Engineer: We have a nanobody designed against a plant DC-UbP/UBTD2 N-terminal domain-containing protein.

The target, possibly a single domain of that protein: MGCVGSTPAKGDGNAKKIRKPKPWKHPQPITKSELEQMRDEFWDTAPHYGGQKEIWDALRAAAAEPDLSQAQVIVDCAGVIVQNTDLTICYDERGAKYELPKYVLSEPTNMIRDN

The starting nanobody: QLQLVESGGGLVQAGGSLRLSCTASGSAILMGWFRQGPGKEREFVASIFLNTGRTYYADSVKGRFTISRDNAKNTLYLQMNSLKSEDTAVYYCAATTVTEGGDLKLHWGKGTRVTVSS

Predicted complex (target, then binder):
């Protein structure tokens, strides 16, 4: 369980340990329900614009994983090359680019409660 | 609950070969091998997407190690050739399954020891 992120290869972006994005504010305060809706829309639409479905599925799993060492394992197994350690920019081995908005990776600091 | 059982570890001379096996008790989507050498952090070795057969390797093992699967037996293999002393480690099998809610869940085996003597 307490797996510290592995470094699969020297000189690759995957040598870096994954971390959450730095704290950030959404342009407007949002509820948990609104955030989840935004996330679902992103994951449902992003694969239509490129990349491989299996990589998108792995990134969704890594993004949802609260344990960063487990997220790192998923990323490593999927052959994902991490350019930004917060997962906002990743590539696959074929060179396809996967851009993840911060809202799929962490909650903004200005969340409000659902009614 | 998915269980993973590794086997095939042992003592081998540098330049030699070993084949590791990992048998899963159920279906997985993505399986792989990790290793942890003495005094080192656990590191990625190789993986395979079970549906597509697409494989990935750490640079340190490319050309020497081959990952493969036997879907009928739910078994993952790692053929390790041209072994070096730096390959000495406990090798762990890892697998992901899909939960009922559609999320991936990561599972680990207990590991099998490989010692490469010079």

How does it sit?

Analyst: All structures and binding outcomes here are computed predictions, not measurements. Numbering is sequential along each chain, with no antibody scheme.

The nanobody covers a largely helical patch. Its Leu30, Phe34, Phe44, Ser47, Leu106 and Trp108 gather along the target's Gln70 to Ala78 stretch. In and beside its second binding loop, CDR2, Phe49 and Thr52 reach target Glu54, and Tyr56 reaches target Glu93. Leu104, in CDR3, meets target Ala61, while framework Glu41 forms a salt bridge with target Lys17.

Engineer: What does the nanobody mutation S47G do?

Analyst: Computed binding drops sharply. Ser47, at the entrance to CDR2, rests against target Cys77 and hydrogen-bonds to its backbone. Glycine has no side chain for either job, which may be why the mutant cannot be placed reliably. The starting design remains the running best.

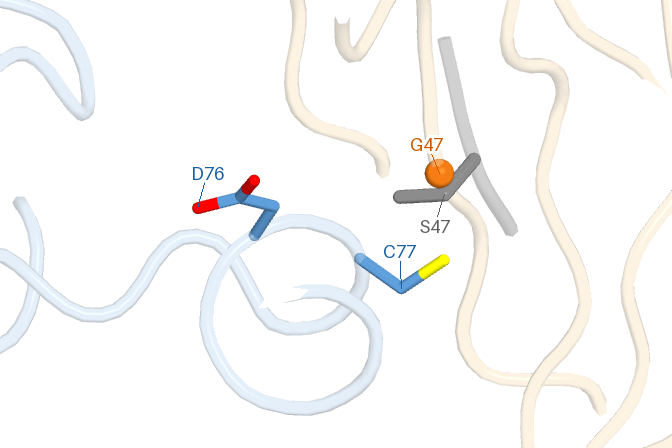
S47G beside target Asp76 and Cys77, with the old side chain in gray, the new residue in orange and the target's residues in blue. Only one of the repeated predictions is pictured each time, with dashes for its possible hydrogen bonds; the text counts only contacts that most of the models share.

Engineer: And L104Y together with L106N?

Analyst: That mutant underperforms badly in silico. The two CDR3 leucines touch the target, Leu104 at Ala61 and Leu106 at Gln70 and Val73, and their replacements yield no dependable pose. A bulky ring or a polar amide could each disturb this packing, but their effects can't be separated.

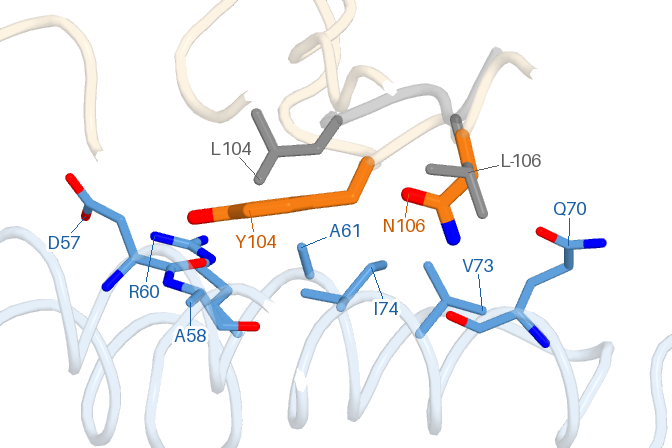
L104Y and L106N laid onto the earlier pose, near target Ala61, Gln70 and Val73.

Engineer: How about L106T alone?

Analyst: It is expected to hurt a great deal, and the docking becomes uncertain. Threonine is shorter and more polar than leucine, so I infer that covering target Gln70 and Val73 takes a longer nonpolar side chain. The asparagine mutant fits that reading too.

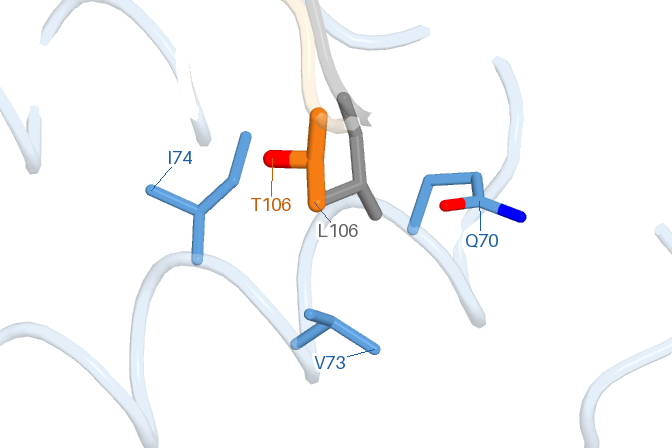
L106T overlaid on the earlier pose, with target Gln70, Val73 and Ile74.

Engineer: What happens with V98Y?

Analyst: Computed binding goes up, and this becomes the running best. Val98, in CDR3, has no lasting contact with the target, whereas tyrosine just brushes target Asp57. Its length and hydroxyl may suit that acidic residue, though so light a touch is only a partial explanation.

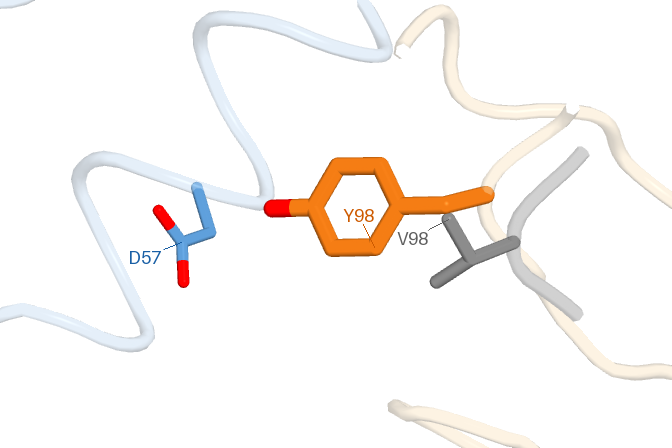
V98Y and target Asp57.

Engineer: With Tyr98 carried forward, what about Y56D?

Analyst: Computed binding falls steeply. Tyr56 lies against target Ala78, Gly79 and Glu93. Aspartate instead forms a salt bridge with target Lys10 in a shifted pose, while binder Arg54 leaves target Arg94 and hydrogen-bonds to the target's Ala78 backbone. These new links apparently can't replace the ring's packing, and an acid may be unwelcome near Glu93.

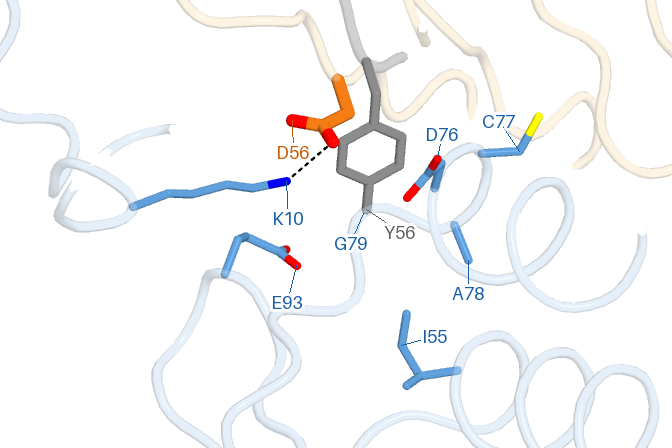
Y56D with target Lys10, Ala78, Gly79 and Glu93.

Engineer: Suppose S47L is paired with F49K.

Analyst: The pair is expected to hurt severely. The mutant has no trustworthy pose, whereas in the running best Ser47 bonds to target Cys77 and Phe49 leans on target Glu54, Ile55 and Ala78. Leucine lacks serine's hydroxyl and may crowd the site, while lysine puts a charge where a ring was. Either could be responsible.

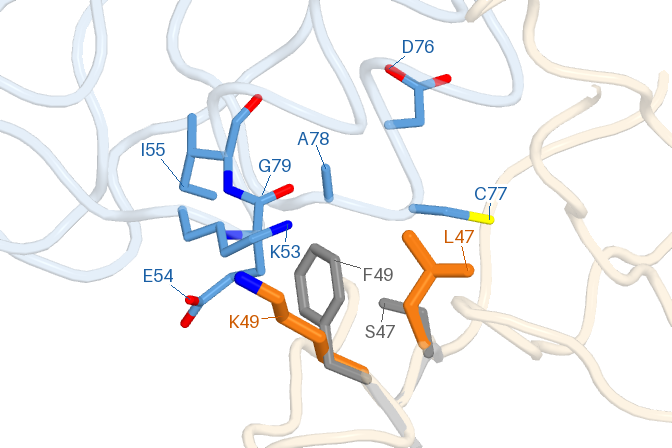
S47L and F49K placed on the earlier pose, near target Glu54, Ile55, Cys77 and Ala78.

Engineer: How does Y56G fare?

Analyst: It underperforms the running best in silico. Glycine gives up the ring's contacts with target Ala78, Gly79 and Glu93 and keeps none of its own. A salt bridge appears between binder Asp103 and target Arg60, but seemingly doesn't make up for the missing surface.

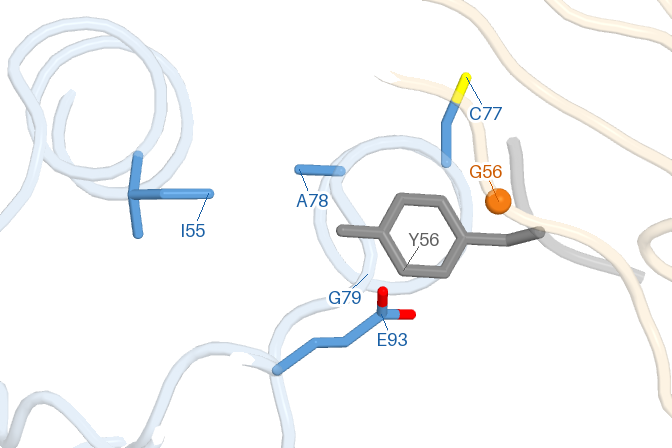
Y56G opposite target Ala78, Gly79 and Glu93.

Engineer: And S47L with T52Y?

Analyst: Computed binding goes far down, and no clear docking emerges. Binder Thr52 only grazes target Glu54, so the more obvious loss is Ser47's hydrogen bond to target Cys77. Every mutant replacing that serine has suffered, although the added bulk of Tyr52 could contribute here.

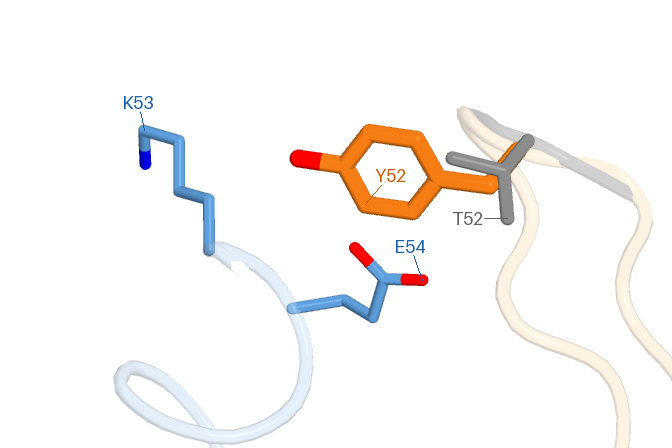
T52Y from the double mutant, laid onto the earlier pose beside target Lys53 and Glu54.

Engineer: What comes of F49S plus G101R?

Analyst: This mutant outperforms in silico, so both mutations join the running best. Ser49 trades phenylalanine's packing on target Glu54, Ile55 and Ala78 for a hydrogen bond to Glu54, a natural pairing of hydroxyl and carboxylate. Binder position 101 has no persistent contact before or after.

Elsewhere, binder Leu30 settles against target Glu54, Tyr98 against target Asp57, and the Gly102 backbone bonds to target Arg60, while Phe44 loses target Cys77. The benefit may come from this wider adjustment, and neither mutation can be credited alone.

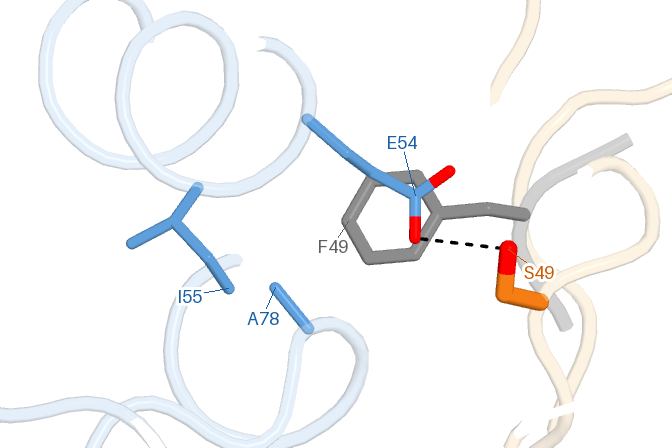
F49S with target Glu54, Ile55 and Ala78.

Engineer: On that background, what does T97E do?

Analyst: Computed binding is essentially unchanged. Neither threonine nor glutamate at this CDR3 position holds a target contact, which probably explains the tolerance. Binder Leu106 picks up target Ile74 without evident benefit, and the mutation isn't kept.

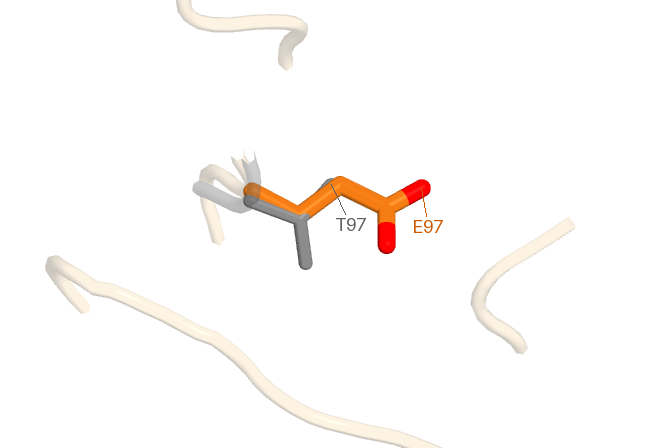
T97E, with no target residue near enough to draw.

Engineer: What about R54Y?

Analyst: It comes out about level in silico. Arg54, in CDR2, hydrogen-bonds to target Gln52 but sits near the similarly charged target Arg94. Tyrosine instead lies against target Glu93 and Arg94 and hydrogen-bonds to the latter. That looks more comfortable, yet brings no predicted advantage, so Arg54 stays.

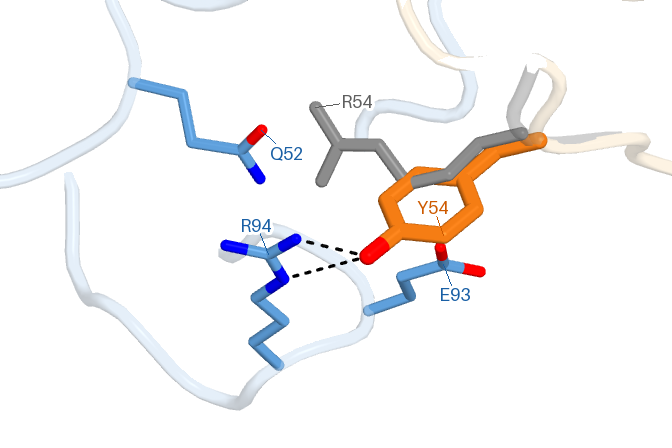
R54Y among target Gln52, Glu93 and Arg94.

Engineer: And S49K combined with L104Y?

Analyst: Together they are expected to hurt greatly. Ser49's hydrogen bond to target Glu54 gives way to glancing lysine contacts around that residue. Leu104, now against target Asp57 and Ala58, becomes a tyrosine touching Asp57, Ala61 and Ile74. The nanobody shifts, its Leu30 leaves Glu54, and its Gly102 and Asp103 both lose target Arg60. Extra bulk at either position may be displacing it.

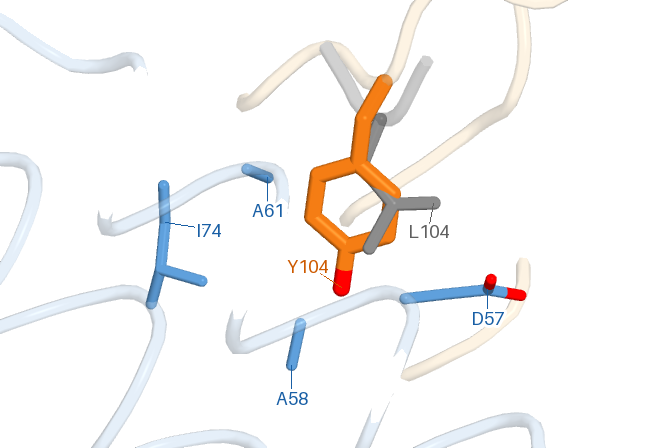
L104Y from the double mutant, with target Asp57, Ala58, Ala61 and Ile74.

Engineer: How does R54T compare?

Analyst: Computed binding holds about steady, and the running best stands. Threonine merely skims target Glu93. Losing arginine's bond to target Gln52 may be offset by removing its charge from beside target Arg94, or both may matter little.

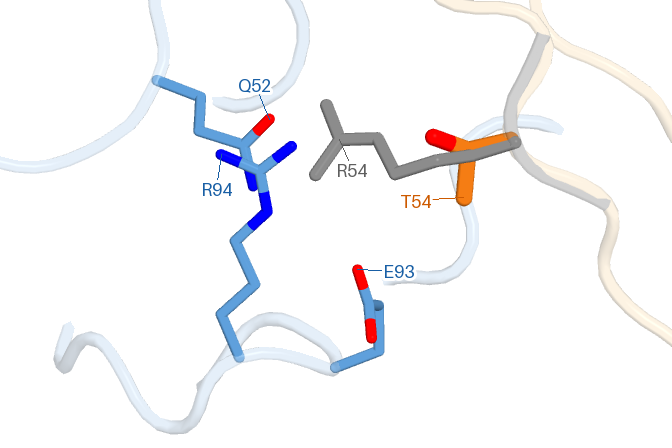
R54T near target Gln52, Glu93 and Arg94.

Engineer: And R54L?

Analyst: It is expected to make little difference and isn't carried forward. Leucine drops the bond to target Gln52 and finds no stable partner. With charged, aromatic, small polar and aliphatic residues all faring alike, binder position 54 appears permissive.

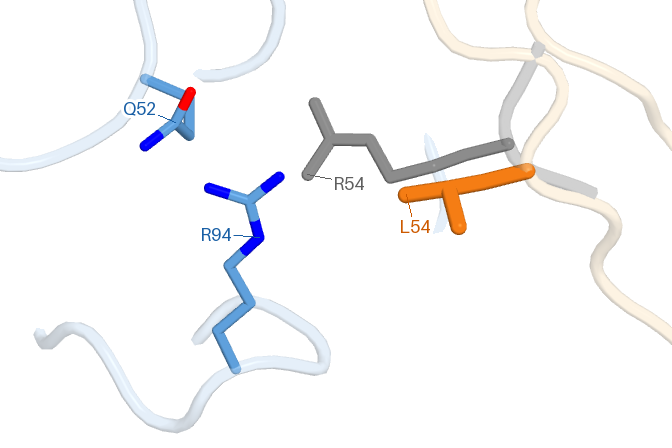
R54L with target Gln52 and Arg94.

Engineer: What is the outcome for Y56R?

Analyst: It underperforms by a wide margin in silico. Arginine abandons tyrosine's place on target Ala78, Gly79 and Glu93, forming a salt bridge with target Asp76 and a hydrogen bond to its backbone as the pose moves. An acid, a base and glycine all lose ground here, suggesting that the ring's fit is what counts.

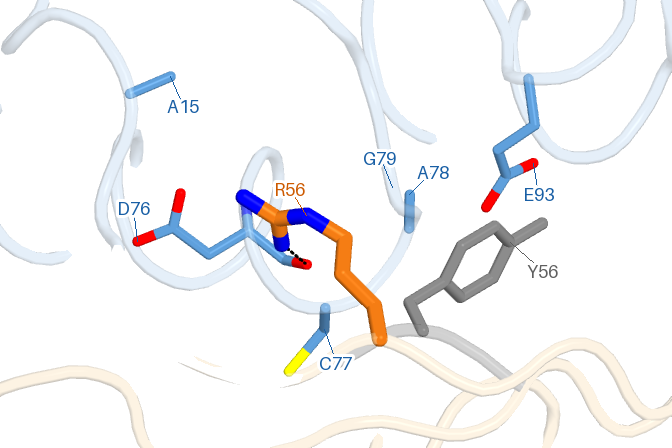
Y56R with target Asp76, Ala78, Gly79 and Glu93.

Engineer: How about Y98I?

Analyst: Computed binding plunges. In the running best, Tyr98 both presses against target Asp57 and hydrogen-bonds to it, while the isoleucine mutant has no reliable placement. Like the original valine, isoleucine is branched and nonpolar, and it probably lacks both the reach and the hydroxyl that this aspartate favors.

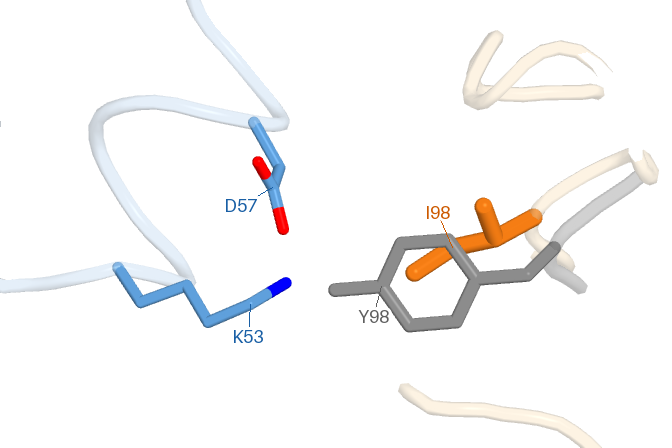
Y98I superimposed on the earlier pose, beside target Lys53 and Asp57.

Engineer: What does D103E do?

Analyst: The mutant roughly ties in silico, so Asp103 stays. Glutamate keeps the charge but loses the salt bridge to target Arg60. The binder's Gly102 backbone also lets go of Arg60, and Tyr56 stops packing on target Glu93. The contacts don't explain the tie, unless these particular links contribute little.

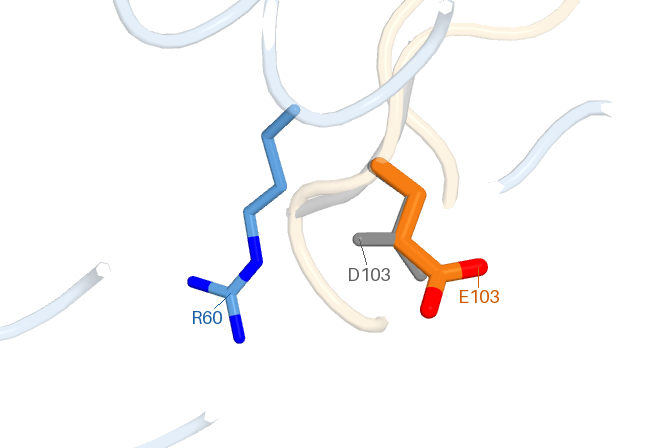
D103E and target Arg60.

Engineer: And T96L?

Analyst: It is expected to help, and becomes the running best. Thr96, early in CDR3, makes no consistent contact, but leucine reaches target Ile74. Pairing these two hydrophobic side chains plausibly extends the nonpolar center of the interface, outweighing binder Leu30's lost contact with target Cys77.

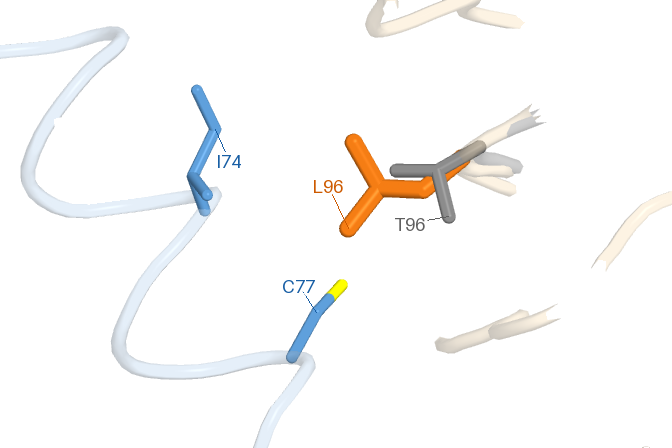
T96L beside target Ile74 and Cys77.

Engineer: Which design is best overall?

Analyst: The one carrying F49S, T96L, V98Y and G101R, whose computed binding is far above the starting design's and whose interface is confidently predicted.

Its sequence: QLQLVESGGGLVQAGGSLRLSCTASGSAILMGWFRQGPGKEREFVASISLNTGRTYYADSVKGRFTISRDNAKNTLYLQMNSLKSEDTAVYYCAALTYTERGDLKLHWGKGTRVTVSS

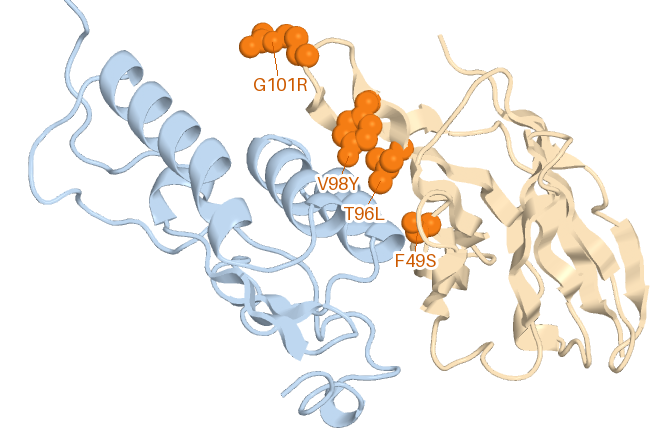
The whole final complex, with the target pale blue, the binder pale orange and the side chains that differ from the start as orange spheres.

Engineer: So what does this target want from a binder?

Analyst: The predictions favor hydrophobic cover over its helix from Gln70 to Ala78. That means binder Leu96 on target Ile74, Leu106 on target Gln70 and Val73, and the Tyr56 ring over target Ala78 and Gly79. Binder Leu30, Phe34, Phe44 and Trp108 complete that surface, though no mutation tests them.

They also favor hydroxyls at the proper distance: a small Ser47 at the target's Cys77 backbone and a long Tyr98 at target Asp57. Ser49 at target Glu54 and Leu104 near target Ala58 look suitable, but that evidence comes only from double mutants. Binder positions 54, 97 and 103 tolerate the substitutions tried.

The predictions argue against removing the Ser47 hydroxyl, shortening Leu106 to a polar residue, putting an aliphatic side chain at 98, or enlarging Ser49 and Leu104 together. They also disfavor giving up the Tyr56 ring, even for a new salt bridge.